# Editing a nanobody against an exo-alpha-sialidase

The target is the exo-alpha-sialidase of Leptospira brenneri.

Target sequence, possibly a single domain: MDDTPLPRLVDDLTSITFGKGVFVAVARSGIRQILVSWNGVDWFSYAGHDAGYWEEVHYANGLFIASASGGSGSRIMSSTDGLFWTSRIPTAPNPYKAIGFGNDTWVILATNGTLESRVQWATWKKN

Starting nanobody, numbered sequentially: QVQLQESGGGLVQAGGSLRLSCATSTHLSSLLLVAWFRQAPGKEREFVAVLGLQNDRTDYANSVKNRFTISRDNAKNTVYLQMNSLKPEDTAVYYCAAKDEGDPYIGPGGSPNWGQGTQVTVSS

The predicted pose of the binder on its target:
Amino acid sequence: MDDTPLPRLVDDLTSITFGKGVFVAVARSGIRQILVSWNGVDWFSYAGHDAGYWEEVHYANGLFIASASGGSGSRIMSSTDGLFWTSRIPTAPNPYKAIGFGNDTWVILATNGTLESRVQWATWKKN
Amino acid sequence: QVQLQESGGGLVQAGGSLRLSCATSTHLSSLLLVAWFRQAPGKEREFVAVLGLQNDRTDYANSVKNRFTISRDNAKNTVYLQMNSLKPEDTAVYYCAAKDEGDPYIGPGGSPNWGQGTQVTVSS
């Protein structure tokens, strides 16, 4: 009996969304923290922009946004296709988690009770 | 940045076949995946097929399953899309895109280079 464990690619999957014909999932830990699938069965994984504690990913208005509650890098990233991600600089280095979109506005809320609701989230540029 | 060039499009009757090529500027072994997308006039760009270059896994949009096959030729640094049993609804500009294994970050703009694409026209 083969008792060699299969290597883990990803631990602590936290969130999944769908847009642009692709499922996108993120993980709080592991080496390859971004996962994509076009059929929901076969998955490809790869390292994100920075290692972080990725908590949520959300698709709306042509854009994927992901948020992290910790880590040394950018804690917000965006993508128009689910494959290529750009780091986004938040207004403050908060432990971000919840993501919503409505009325052309992105809102990202932090777990420390900080509340941000800003139109400029929807128009982020990388500085 | 990986440079990509699509070729092989053309006009074909329904039921016919074409093979598209995506030539890359680097060894395929340095890439994580290559994917094909298509865009018909007035529509958003949509996924067609993907090849994982480290594990040879493939996936396809439901609309092209069992008709299209993605494959590779490492010696030519080229990924192919074999399109069989073509239908008029397959008419579109076809684009390829690649994801680099060691590049988790894209600069300002956030997107890979999308080439000019290659036109596929399927007549009824």

All structures and binding outcomes here are computed predictions, not measurements.

## CDR2 and CDR1

Problem: Suppose CDR2 carries D59S. Does the nanobody become a poorer binder?

Solution: No, it is predicted to be a better one, and the edit is kept. D59 rests against the target's W38 and N39 and hydrogen-bonds to the N39 backbone, whereas serine only grazes both. These reduced contacts do not explain the gain.

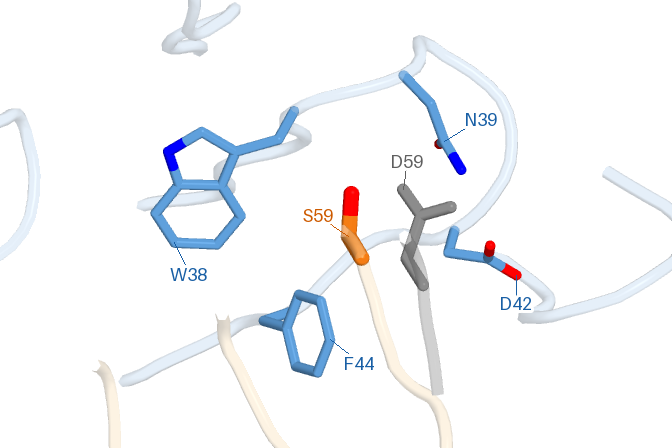
D59S, with the old side chain in gray, the new one in orange, and target W38, N39, D42 and F44 in blue. Each close-up shows one of several predicted models, with close polar atoms joined by dashes; the text follows the consensus of the predictions, so the two can differ.

Problem: Is L32E, in CDR1, tolerated without loss of affinity?

Solution: No, predicted affinity falls, so L32 stays. Leucine lies against the target's Y46, while glutamate instead forms a salt bridge with target R32. The charge pair apparently cannot replace nonpolar contact with an aromatic ring.

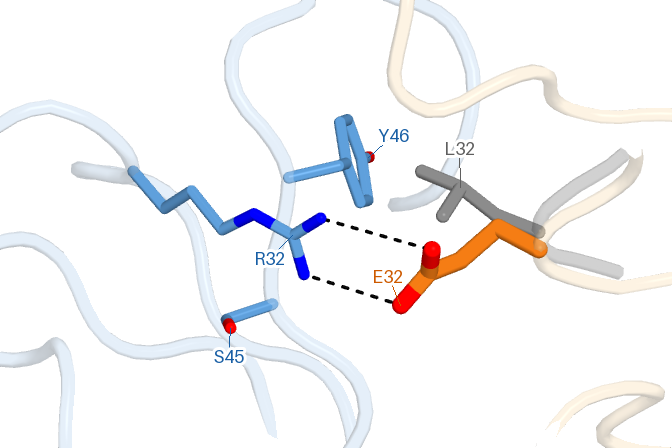
L32E beside target R32, S45 and Y46.

Problem: Would V50P, in CDR2, be worth keeping?

Solution: No, modelled binding declines. Valine and proline both touch the target's W38 and F44, so the contacts leave this unexplained. Proline restricts the backbone and lacks an amide hydrogen, which may strain the nanobody here.

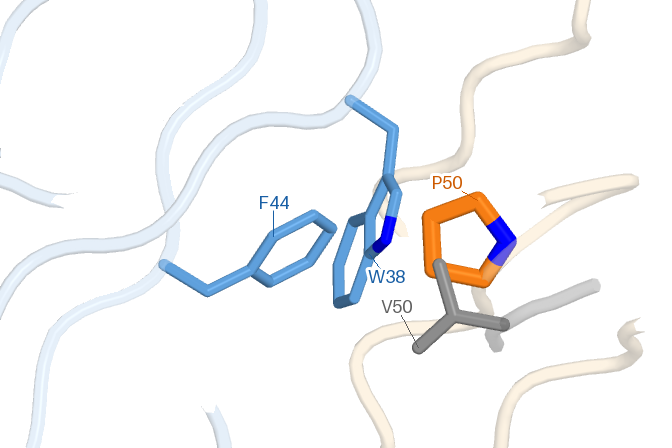
V50P with target W38 and F44.

## CDR3 near the target's A47 and R32

Problem: Suppose G102Y is made in CDR3. Is the variant a poorer binder?

Solution: No, it is predicted to be a far better one. Glycine has no steady contact, whereas tyrosine lies against target A47. The pose shifts: binder E101 and D103 gain backbone-to-backbone hydrogen bonds with A47, D103 meets target Y46, and binder W114 leaves target F84. Replacing flexible glycine may help the loop settle along the target's strand. The best design so far now carries D59S and G102Y.

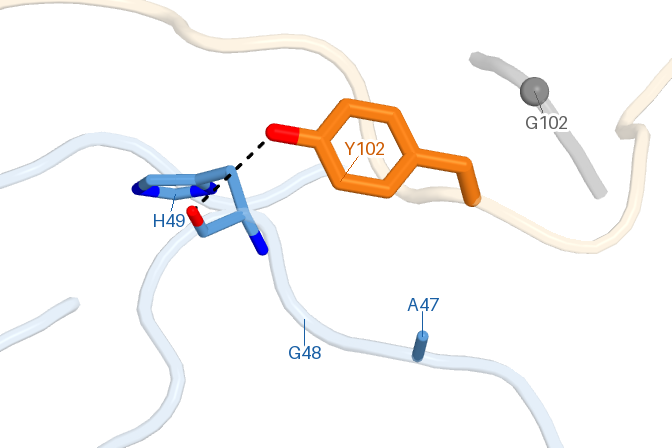
G102Y near target A47, G48 and H49, with the old binder laid onto the new pose.

Problem: Can the neighbouring position take E101R without losing affinity?

Solution: No, computed affinity drops sharply, and E101 stays. Glutamate touches and salt-bridges target R32, besides its backbone bond to A47. Arginine holds no steady contact, the pose moves, and binder L33 and K99 lose target L83 while binder R57 loses target D42. Repulsion between the new arginine and R32 is a plausible cause.

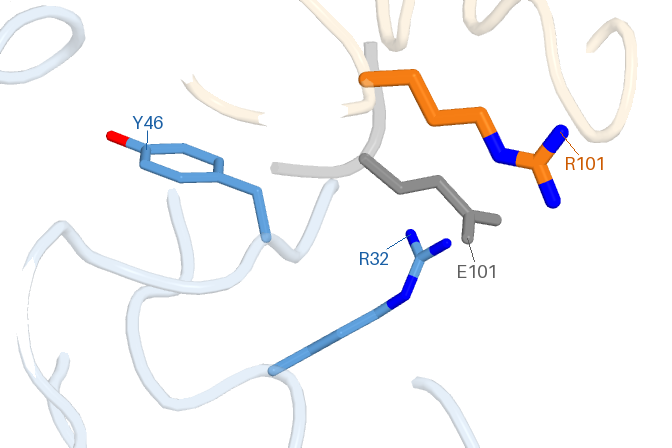
E101R with target R32 and Y46.

## CDR2 near the target's F44

Problem: If R57L is adopted, is it worth keeping?

Solution: No, predicted binding declines greatly. Arginine lies against target D42, a suitably acidic neighbour, while leucine contacts target F44 instead. Binder L33 also loses target L83, and binder D103 loses target Y46 and its backbone bond to A47. The arginine may help position the wider interface.

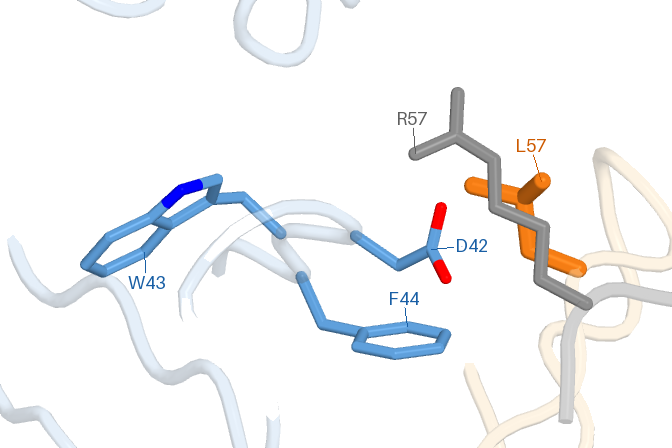
R57L beside target D42, W43 and F44.

Problem: Suppose V50I is present. Does binding become poorer?

Solution: Yes, it is predicted to weaken, so V50 stays. In the best design so far, valine touches only target W38, and isoleucine reaches F44 too. Binder R57 and S59 also gain F44, and binder K99 gains target F84. However, binder L33, R57 and D103 lose target F44, D42 and Y46, respectively. The extra bulk seems to disturb the fit.

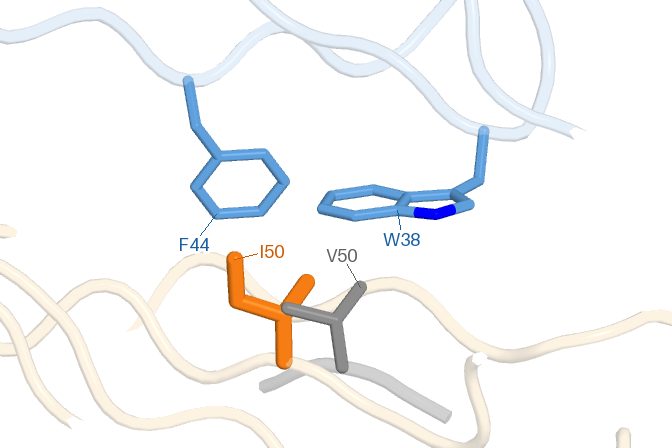
V50I with target W38 and F44.

## CDR3 and CDR1 around the target's Y46 and L83

Problem: Is K99V, in CDR3, tolerated without loss of affinity?

Solution: No, much of the predicted affinity is lost, and K99 stays. Both residues touch target Y46 and L83, but only lysine hydrogen-bonds to the L83 backbone. Binder W114 regains target F84, while binder D103 loses target Y46, G48 and the A47 backbone bond. Lysine's reach and amino group probably matter.

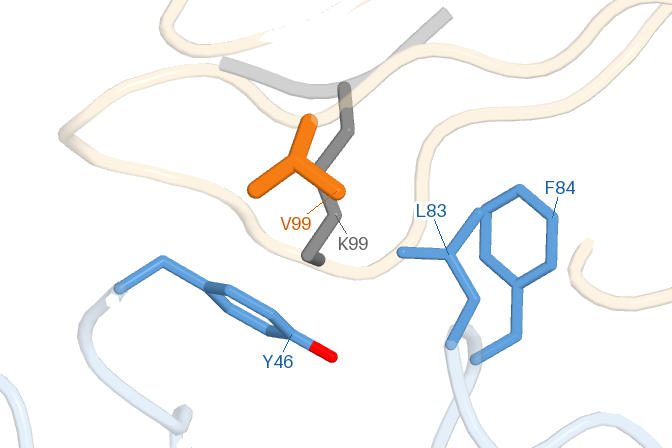
K99V among target Y46, L83 and F84.

Problem: Would L33N, in CDR1, be worth adopting?

Solution: No, modelled binding declines steeply. Leucine sits against target F44 and L83. The asparagine variant cannot be placed reliably on the target, so its contacts are unknown, but a polar amide probably suits this hydrophobic patch poorly.

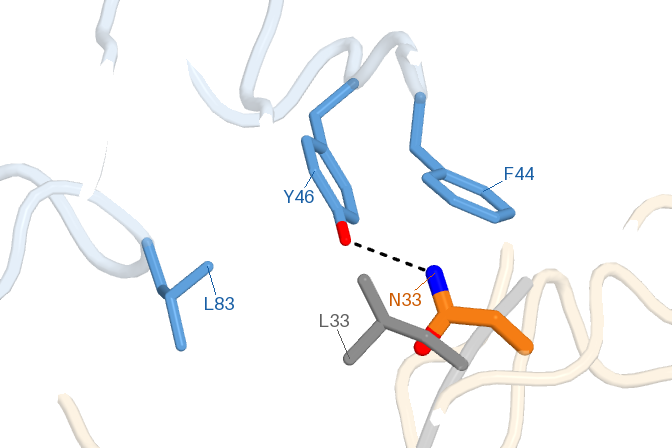
L33N with target F44, Y46 and L83.

Problem: Suppose L32E is made again, now alongside G102Y. Is the variant a poorer binder?

Solution: Yes, it is predicted to be far poorer, and is set aside. Glutamate again trades target Y46 for a salt bridge with target R32. The pose shifts, binder E101 loses its own bridge to R32, and binder K99 loses both its packing and its hydrogen bond with target L83. The new pairing seems to displace existing contacts.

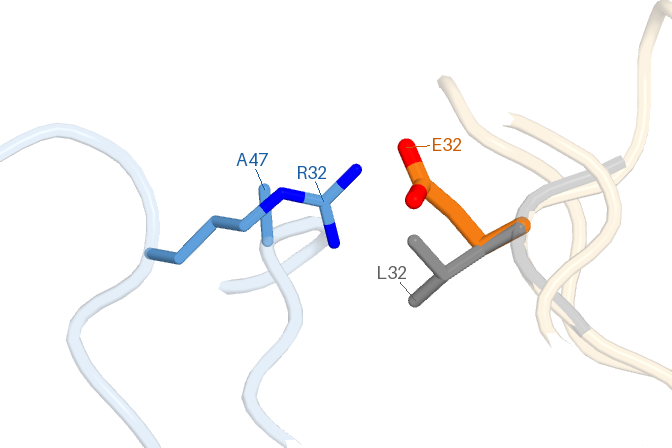
L32E near target R32 and A47, with the old binder laid onto the new pose.

## CDR2 near the target's N39

Problem: Is T58Q tolerated without loss of affinity?

Solution: Yes, predicted affinity is about unchanged, though the edit is not carried forward. Threonine only brushes target N39 and D42, and glutamine has no lasting contact. Binder S59 gains a hydrogen bond to N39, with no evident benefit.

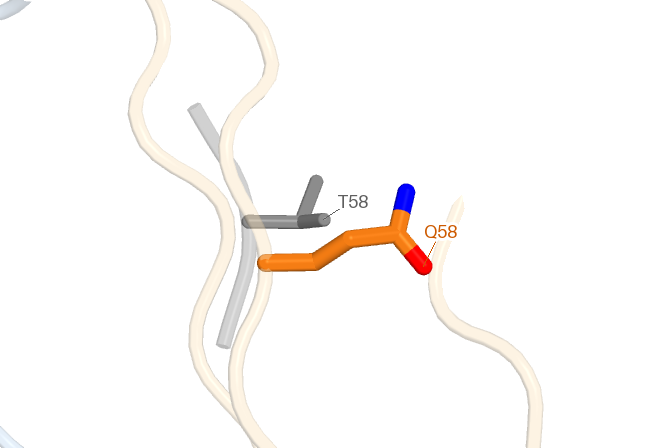
T58Q, with no target residue close enough to be drawn.

## Along CDR3

Problem: If E101L is adopted, is it worth keeping?

Solution: Not especially: computed binding barely changes, so E101 stays. Leucine gives up the salt bridge but retains contact with target R32 and the backbone bond to A47. The bridge thus appears dispensable, suggesting that E101R suffers from what arginine introduces.

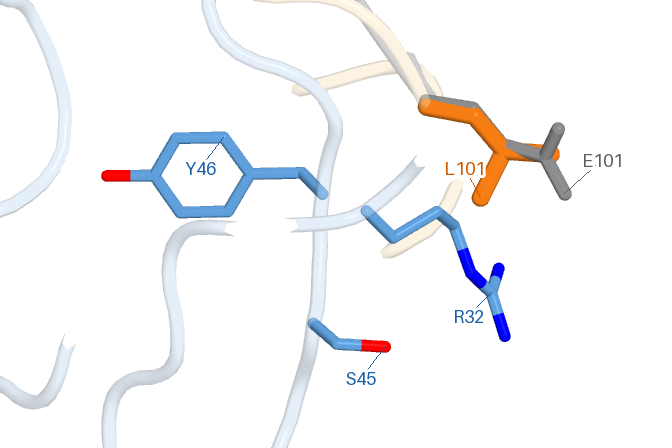
E101L beside target R32, S45 and Y46.

Problem: Suppose I106L is present. Does the nanobody bind more poorly?

Solution: No, it is expected to bind about as well, and I106 is retained. Both isomers lie against target W85 and T86 and form a backbone-to-backbone hydrogen bond with S87. Where the side chain branches seems unimportant.

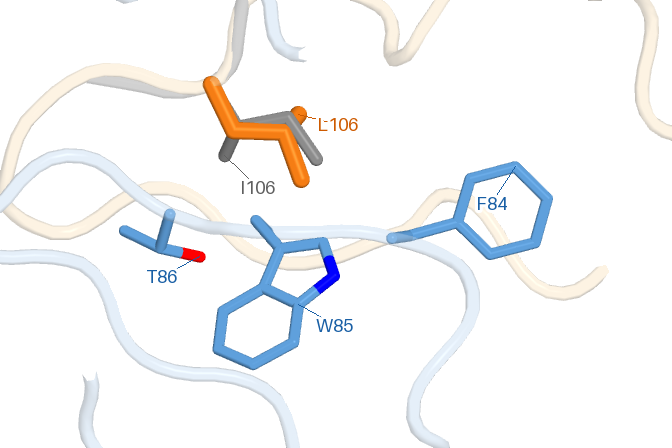
I106L with target F84, W85 and T86.

Problem: Can D103S be made without losing affinity?

Solution: No, predicted affinity falls heavily, so D103 stays. Aspartate touches target Y46, G48 and W85, and hydrogen-bonds to H49 and the backbones of A47 and W85. Serine sustains none of this. The pose changes, binder L33 and P104 lose target L83 and F84, respectively, and binder E101 loses its A47 bond. Serine likely lacks the reach and acceptor atoms for this network.

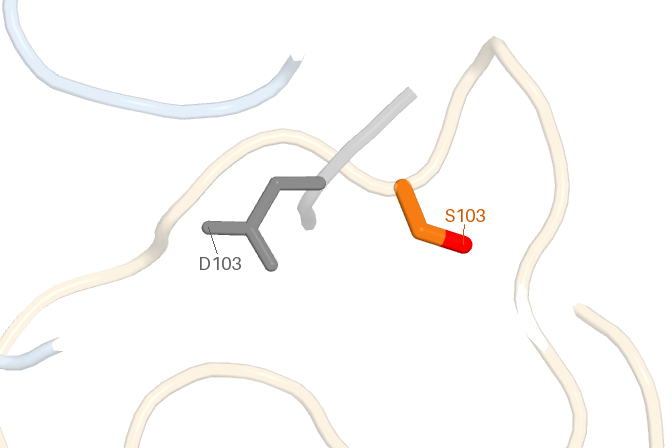
D103S, with the old binder laid onto the new pose and no target residue near enough to draw.

Problem: Would P108Y be worth keeping?

Solution: Not especially: modelled binding is much the same, and P108 stays. Proline touches target I89. Tyrosine adds target S74 and S87, but binder I106 loses its backbone bond to S87, so gain and loss may cancel.

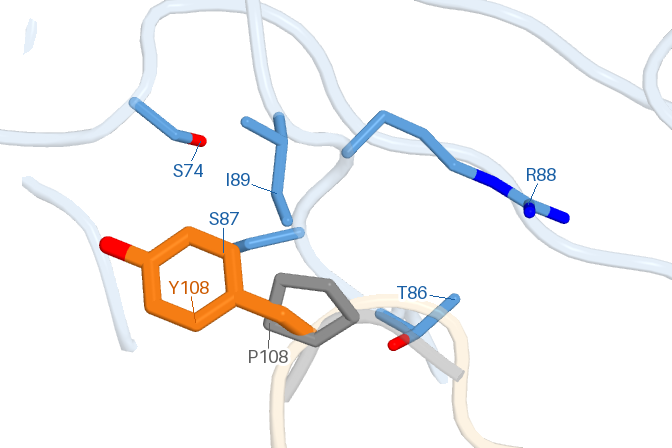
P108Y among target S74, T86, S87, R88 and I89.

## CDR1 at the target's F44 and L83

Problem: Suppose L33D is present. Is the variant a poorer binder?

Solution: Yes, it is predicted to be far poorer, so L33 stays. Leucine contacts target F44 and L83, whereas aspartate only skims F44. In the shifted pose, binder R57 trades target D42 for a hydrogen bond to the W43 backbone, and binder S59 meets F44. Binder A97 loses target F84, and binder K99 loses its L83 bond. As with asparagine, polarity seems ill suited to this patch.

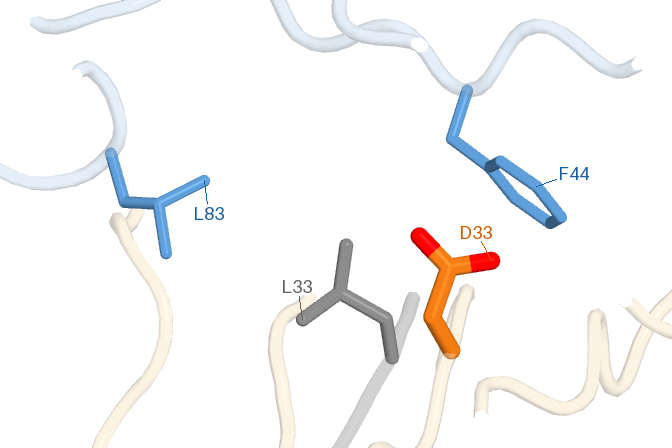
L33D with target F44 and L83.

## The whole interface

The best design overall carries D59S and G102Y. It is predicted to bind far better than the start, with moderate confidence in the modelled interface.

Final sequence: QVQLQESGGGLVQAGGSLRLSCATSTHLSSLLLVAWFRQAPGKEREFVAVLGLQNDRTSYANSVKNRFTISRDNAKNTVYLQMNSLKPEDTAVYYCAAKDEYDPYIGPGGSPNWGQGTQVTVSS

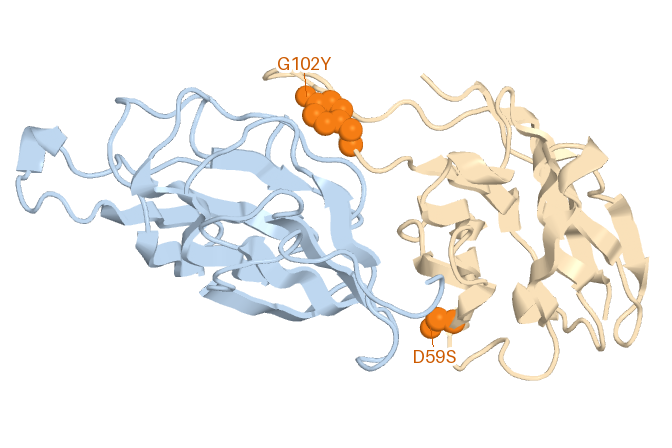
The final complex, with the target in pale blue, the binder in pale orange, and the side chains changed by D59S and G102Y as orange spheres.

The predictions favor a CDR3 that pairs its backbone with target A47, with tyrosine over glycine at binder position 102 and a hydrogen-bonding aspartate at 103. They favor leucines at binder positions 32 and 33 against target Y46, F44 and L83, and a compact valine at 50 against target W38. Long, basic side chains are preferred at binder position 99, bonding to the target's L83 backbone, and at 57, beside target D42. Serine is preferred to aspartate at 59.

Binder positions 58, 106 and 108 show some latitude, and 101 accepts glutamate or leucine. The predictions argue against arginine at 101, glutamate at 32, polar residues at 33, proline or isoleucine at 50, serine at 103, and shorter nonpolar side chains at 57 and 99.